Mutating a minibinder against a Hyphomicrobiales ribonuclease H family protein

Target sequence: MLPPQEIHSAPLTAALDAIPIGAEVELYTDGACINNPGPSAAAFAVVHGGQVILSGARYLGHGTNNTAELSAALDGLQALGGRRADLSVTLLSDSEQVVKGMRDWLPGWKSRGWRSAAGKPVKNRTLYEELDTIAAVCPALEWKHVRGHAGHEFNELVDGLANAAAEAGKAQSI

Starting binder: QLLRLPPYWYGDPIEALRELARRVGPGEEVEAEVEFAVESRSGKRWLIRATAVVRRGPDGSPQIFFPAQNARRVEELEQ

The two are predicted to dock like this:
């Protein structure tokens, strides 16, 4: 059976089906963490043609800035479902841990048994392994670092969603 | 099963959606029509209108999705 978040919700499927086969999409992701470490959340937005096709948010509970950012990248890629195979995806994040971690550092970590160049165990190894696995089924994936927004400030949108989810989760955690 | 939020929801919609998700069973999902604003840490505001989809993730946590949402930048629509 497919994982629940990849299974065939009619509204989610309809949104993704509207994207042409082989199209280019931008996937904005952002994590939030209130008092690092502390209440944390992940958010993403799939953008095609300057329009948000699908977005999502998830409260993660107690975590760190880095676990929230990595979880957001994972959530966003998972949300694409089978469309990972045909879409040309640019994942945009303001987290160097996400972008440089996946593009630049991961190969060395794997070759050194998940130790950094300084010989220390790599933090968040499990999340990086999950990201590596899902990235393998997305052959046209680019990782891009951003500081601001592109076009309609979609990085700001996911920042707002992540913050809203973290605050909502914090308020309800009694 | 389809649940609806009240027509004139003025509370925190994300809190409402998370609470709604806690009331659905494993493998189920609920749709809710919502309109709300989010604000980035830099003060930018977005108005979101969507039929939200909520369900429980594999770890039991609420997942909230906004398919085909109408998200517009709002500086302060009317003051």
């Amino acid at each position: 059976m497919l994982p629940p978040q990849e299974i065939h919700s009619a509204p989610l499927t309809a949104a993704l089906d509207a994207i042409p086969i082989g199209a280019e999409v931008e996937l904005y992701t952002d994590g939030a963490c209130i008092n690092n470490p502390g209440p944390s959340a992940a958010a993403f937005a799939v953008v095609h043609g300057g329009q948000v096709i699908l977005s999502g948010a998830r409260y993660l509970g107690h975590g760190t800035n880095n676990t929230a950012e990595l979880s957001a990248a994972l959530d966003g890629l998972q949300a694409l479902g089978g469309r990972r195979a045909d879409l040309s995806v640019t994942l945009l994040s303001d987290s160097e841990q996400v972008v440089k971690g996946m593009r630049d550092w991961l190969p060395g970590w794997k070759s050194r048994g998940w130790r950094s160049a300084a010989g220390k165990p790599v933090k968040n190894r499990t999340l990086y392994e999950e990201l590596d696995t899902i990235a393998a089924v997305c052959p046209a994936l680019e990782w891009k670092h951003v500081r601001g927004h592109a076009g309609h400030e979609f990085n700001e949108l996911v920042d707002g969603l992540a913050n809203a989810a973290a605050e909502a989760g914090k308020a309800q955690s009694i | 099963q389809l649940l609806r939020l009240p027509p004139y929801w003025y509370g925190d919609p994300i809190e409402a959606l998370r609470e709604l998700a806690r009331r659905v069973g494993p493998g189920e999902e609920v749709e809710a029509e919502v309109e709300f604003a989010v604000e980035s840490r830099s003060g930018k505001r977005w108005l979101i209108r969507a039929t939200a989809v909520v369900r429980r993730g594999p770890d039991g946590s609420p997942q909230i999705f906004f398919p085909a949402q109408n998200a517009r930048r709002v500086e302060e629509l009317e003051q």

All structures and changes in binding described here are computed predictions, and none has been checked by measurement.

1. Problem: In the binder's third strand, F65 packs against target L12 and F44. What is the expected affinity change for the F65→L mutant? Solution: None to speak of, so the starting design remains the parent, the best design so far. Leucine reaches the same two residues, suggesting that this hydrophobic patch does not require an aromatic ring.

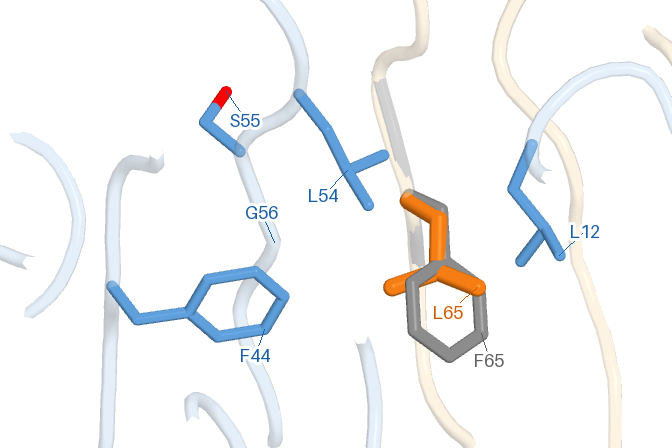
F65→L near target L12 and F44, with the old side chain gray, the new one orange and target residues blue. Only one of the repeated predictions is pictured each time, with dashes for its possible hydrogen bonds; the text counts only contacts that most of the models share.

2. Problem: Binder P67, in the loop after that strand, rests on target P11 and L12. Is P67→F likely to strengthen binding? Solution: No, it is probably neutral, and the parent stays. Phenylalanine keeps P11 but loses L12, so the extra bulk appears to add no useful packing.

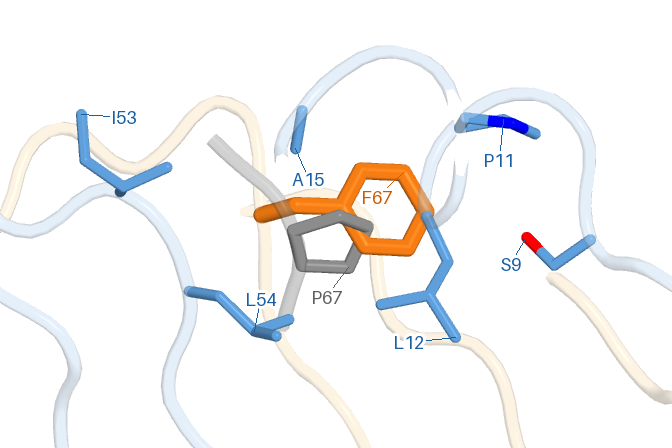
P67→F near target P11, L12 and L54.

3. Problem: R22, in the binder's helix, only grazes target Q172. Suppose R22→Y were present. Would the model make this a poorer binder? Solution: No, about as good as before, and the parent is kept. Tyrosine finds no lasting contact, so the position seems peripheral.

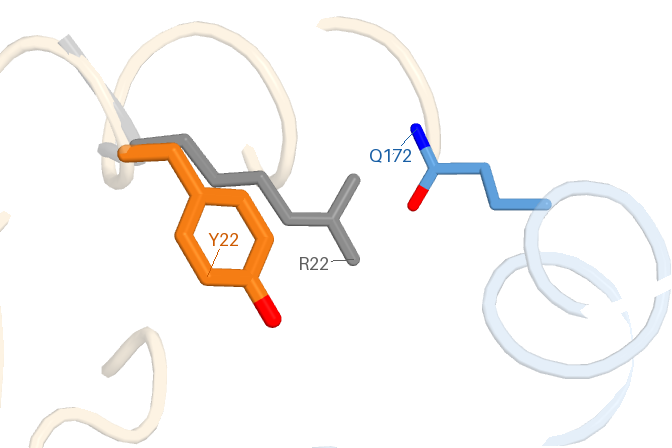
R22→Y with target Q172.

4. Problem: Also in the binder's helix, E15 lies against target A168 and Q172, with a backbone hydrogen bond to Q172. Does E15→F hurt predicted binding? Solution: No, it is essentially unchanged, as is the parent. Phenylalanine preserves those contacts and adds target A171, apparently too little extra surface to matter.

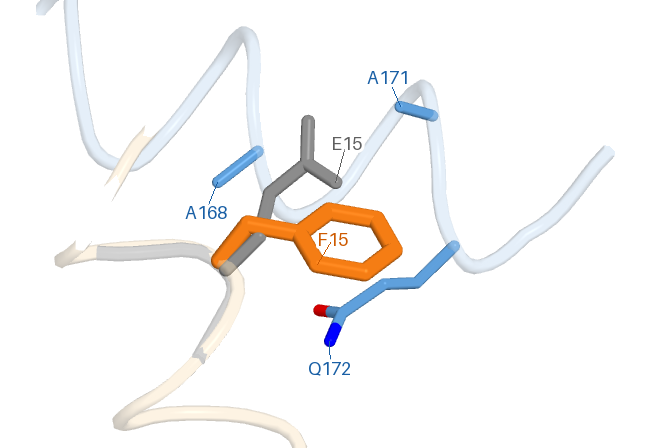
E15→F beside target A168, A171 and Q172.

5. Problem: F66, in the binder's third strand, pairs backbone to backbone with target S55. Does F66→Q weaken the modelled interaction? Solution: Yes, greatly, and the mutant is discarded. The backbone bond survives, so it cannot explain the drop. The ring may shield nearby target L161 or support the binder's fold in a way polar glutamine cannot.

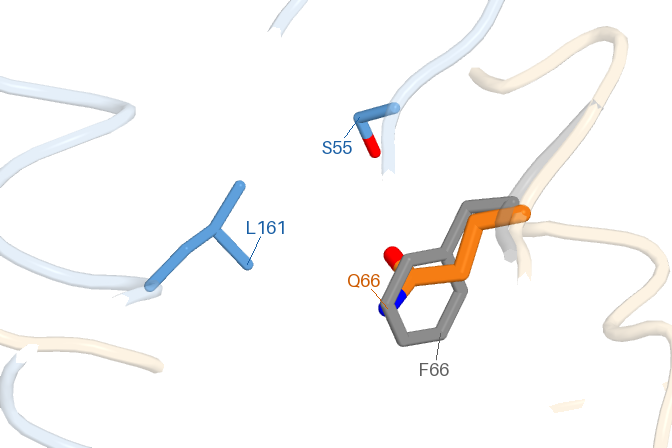
F66→Q with target S55 and L161.

6. Problem: In the parent, binder P67 still contacts target P11 and L12. What does P67→G do to predicted affinity? Solution: Nothing meaningful, and the parent stands. Glycine only brushes target P11, L12, I53 and L54, so proline's packing seems dispensable in this design.

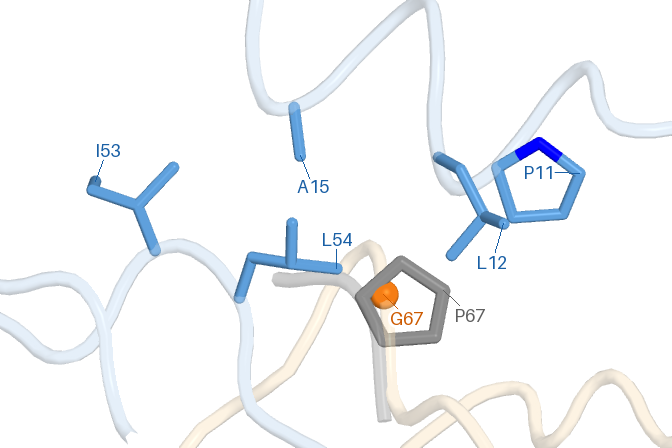
P67→G near target P11, L12, I53 and L54.

7. Problem: Binder loop residue R41 forms salt bridges with target D30 and D159, a backbone hydrogen bond to D159, and packing contacts with D159 and N163. What affinity change is expected for R41→N? Solution: Hardly any, so arginine is retained. Asparagine keeps the backbone bond and adds hydrogen bonds to D159 and N163, which may offset the lost salt bridges.

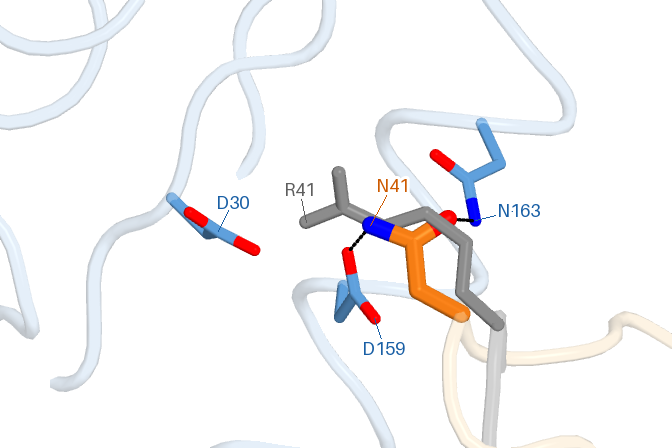
R41→N with target D30, D159 and N163.

8. Problem: Binder F65 covers target L12 and F44. Is F65→S likely to strengthen binding? Solution: No, it probably weakens it severely, and the mutant is dropped. No reliable bound arrangement emerges. Since leucine is tolerated, the likely fault is that small, polar serine leaves a hydrophobic patch unfilled.

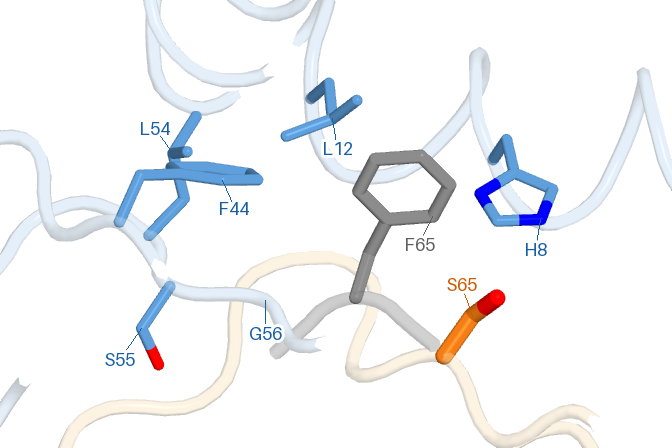
F65→S near target L12, F44 and L54.

9. Problem: Binder P67 sits on target P11 and L12. Suppose P67→D were present. Would a poorer binder be expected? Solution: Yes, a far poorer one, so proline stays. The model cannot place this mutant with confidence. With both phenylalanine and glycine tolerated, the trouble is probably a charge against nonpolar residues, more than size.

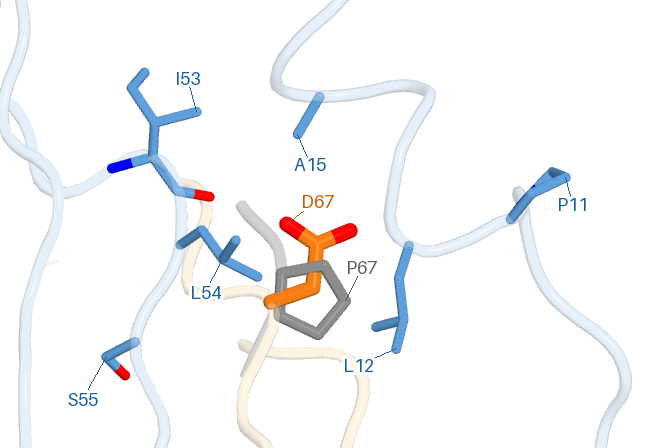
P67→D near target P11, L12 and L54.

10. Problem: P62, early in the binder's third strand, makes only glancing contact with target R58. Does P62→F hurt predicted binding? Solution: No, it helps, and this mutant becomes the parent. F62 packs on target I174 and forms a backbone hydrogen bond with target Y59. Proline has no amide hydrogen to donate, so replacing it plausibly extends the pairing between strands, while the ring adds hydrophobic contact.

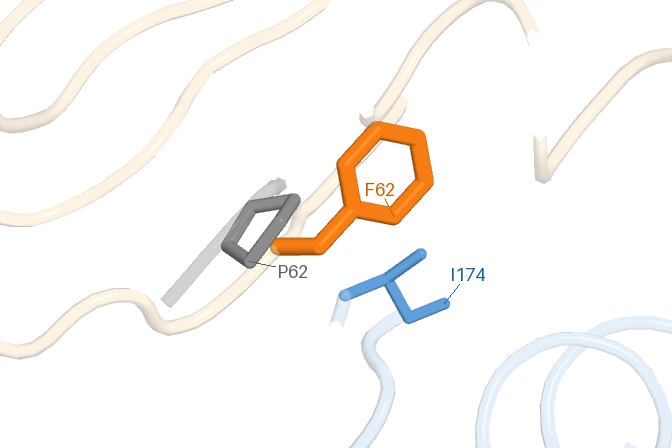
P62→F with target I174.

11. Problem: Binder loop residue S42 hydrogen bonds to target E156. Does S42→R weaken the modelled interaction? Solution: No, it tightens, and the new parent carries P62→F/S42→R. Arginine hydrogen bonds to the backbone of target G148 and packs against G148, H149 and E156. Its length likely helps by reaching a target loop that serine cannot, and its charge may suit the acidic surroundings.

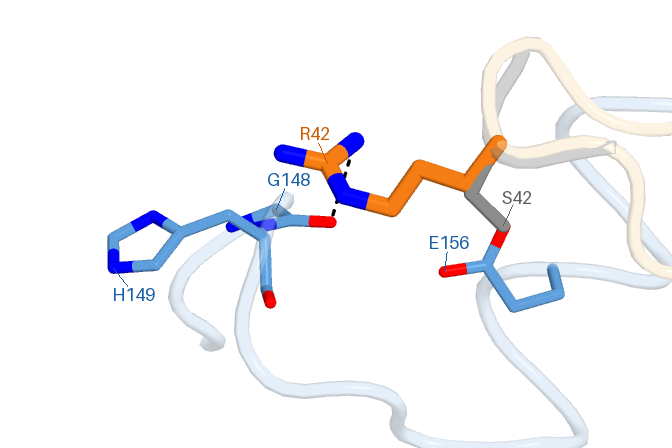
S42→R with target G148, H149 and E156.

12. Problem: In this parent, binder P67 packs only on target P11. What does P67→A do to predicted affinity? Solution: It lowers it, and the mutation is not kept. Alanine touches both P11 and L12, so local contacts do not explain the decline. Binder R18 loses its hydrogen bonds to the backbone of target E167 and A168, which may contribute. The neutral glycine and phenylalanine results come from a different parent.

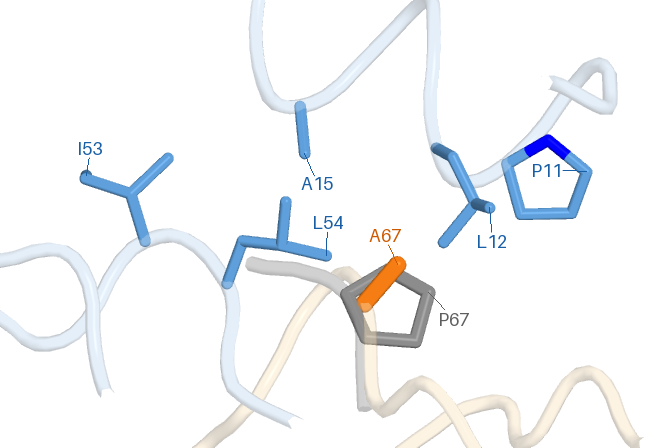
P67→A near target P11, L12 and L54.

13. Problem: Binder loop residue A68 packs on target I53 and pairs with its backbone. What is the expected affinity change for A68→V? Solution: A large decrease, so alanine stays. Valine keeps the backbone bond but packs on target V52, L54 and S55 instead. Its branched side chain may crowd the end of the paired strands, shifting the binder.

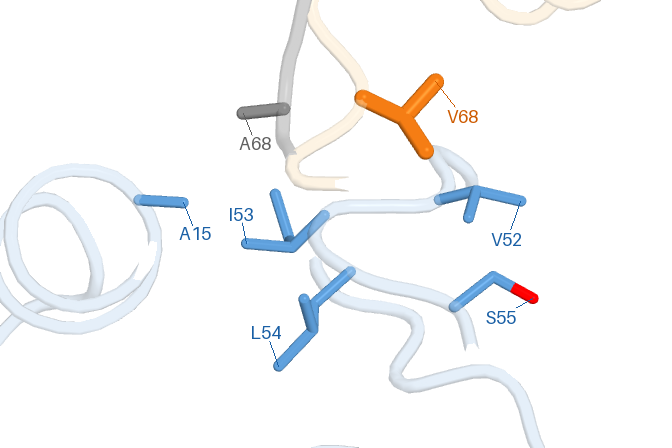
A68→V among target V52, I53, L54 and S55.

14. Problem: S61, at the start of the binder's third strand, lies against target R58. Is S61→T likely to strengthen binding? Solution: No, it probably weakens it, and the parent is retained. Threonine contacts target L60 instead, while the binder's helix loses contacts with target E167 and A168. The added methyl group may nudge the binder into a less favorable position.

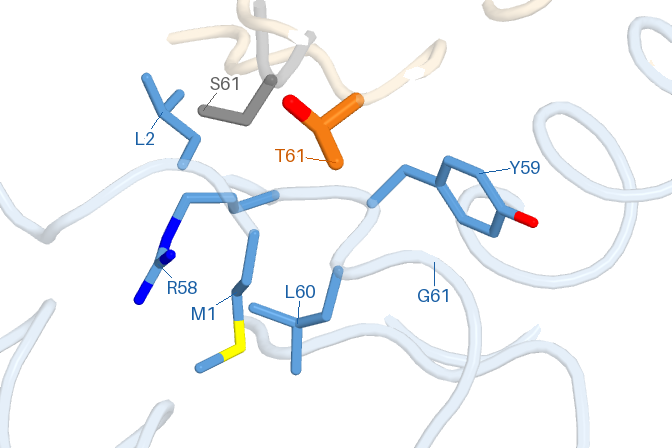
S61→T near target R58, Y59 and L60.

15. Problem: I64, midway along that binder strand, packs on target A57 and pairs with its backbone. Suppose I64→K were present. Would the predicted binding be poorer? Solution: Yes, much poorer, and the mutant is set aside. No dependable complex is predicted. Lysine probably brings a charge into a largely nonpolar site, and it favors strands less than isoleucine does.

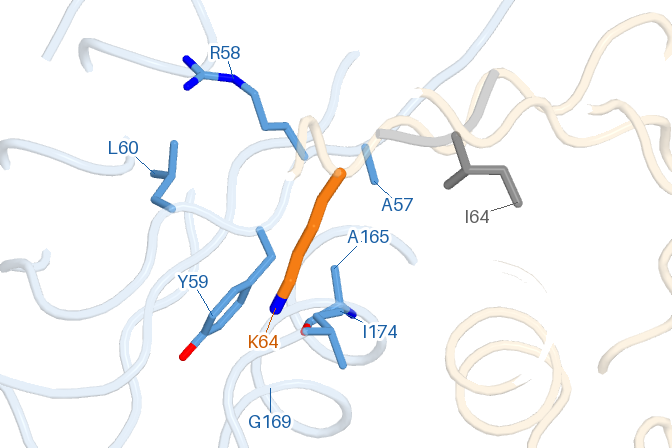
I64→K laid onto the parent's pose, near target A57, Y59, A165 and I174.

16. Problem: Binder Q63, in the same strand, rests against target R58. Does Q63→L hurt modelled binding? Solution: Yes, badly, so glutamine stays. Leucine keeps R58 and adds target P3, so its own contacts leave the result unexplained. A polar neighbor may suit the target's arginine better, and binder R18 again loses its bonds to the target helix.

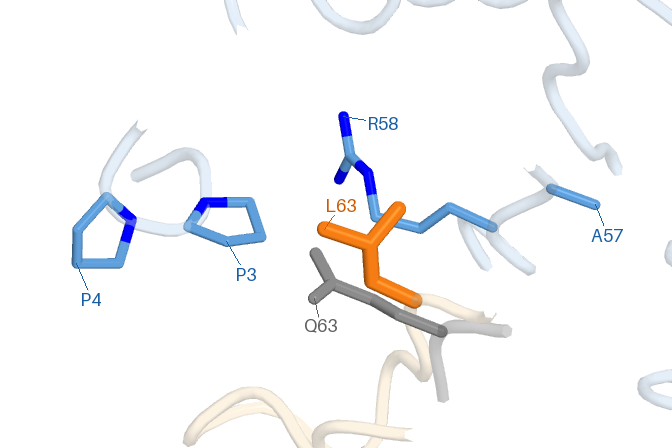
Q63→L with target P3, A57 and R58.

17. Problem: R55, in the binder's second strand, hydrogen bonds to the backbone of target I7. Does R55→F weaken the predicted interaction? Solution: Yes, sharply, and the parent is kept. Phenylalanine packs on target Q5 but has no side-chain donor, so it likely gives up a tether to the target's N-terminal segment. Binder R18 loses its helix bonds here too.

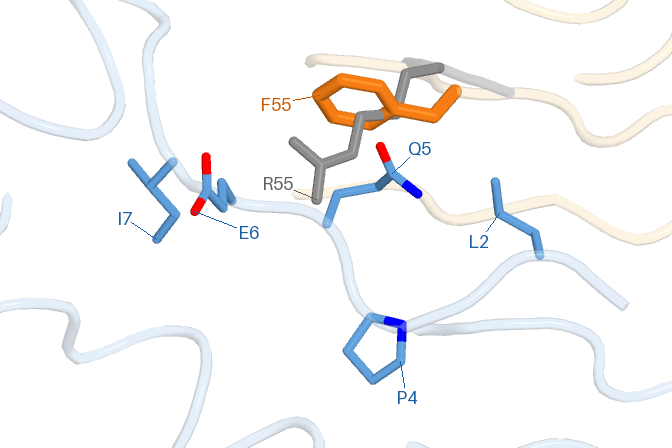
R55→F near target Q5 and I7.

The best design overall carries P62→F/S42→R. It is predicted to bind better than the starting design, with a confidently modelled interface.

Final binder: QLLRLPPYWYGDPIEALRELARRVGPGEEVEAEVEFAVESRRGKRWLIRATAVVRRGPDGSFQIFFPAQNARRVEELEQ

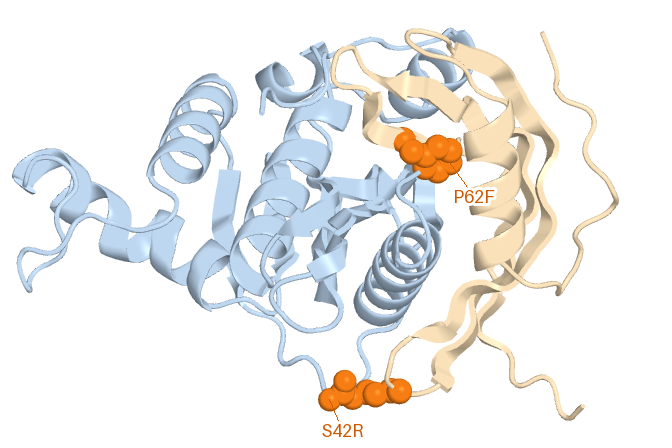
The whole final complex, with the target pale blue, the binder pale orange and the side chains changed from the start as orange spheres.

What does this target want from a binder? The predictions favor a strand that joins its sheet, with binder F62, I64, F66 and A68 pairing with target Y59, A57, S55 and I53. They favor phenylalanine over proline at binder position 62, hydrophobic side chains at 64 to 66, with phenylalanine or leucine at 65, and a small residue at 68. Binder S61, Q63 and P67 are best left alone.

Around that strand, the models favor arginine at binder positions 42 and 55, donating hydrogen bonds to the target's backbone. Arginine and asparagine serve about equally at 41. Binder I14, L17, R18, V38, W46 and I48 lie along the target's last helix, though none is mutated here.

The predictions disfavor the polar or charged replacements tried at binder positions 64 to 67, branching at 61 or 68, and the hydrophobic replacements tried at 55 and 63. Aromatic rings at 15, 22 or 67 bring no computed gain.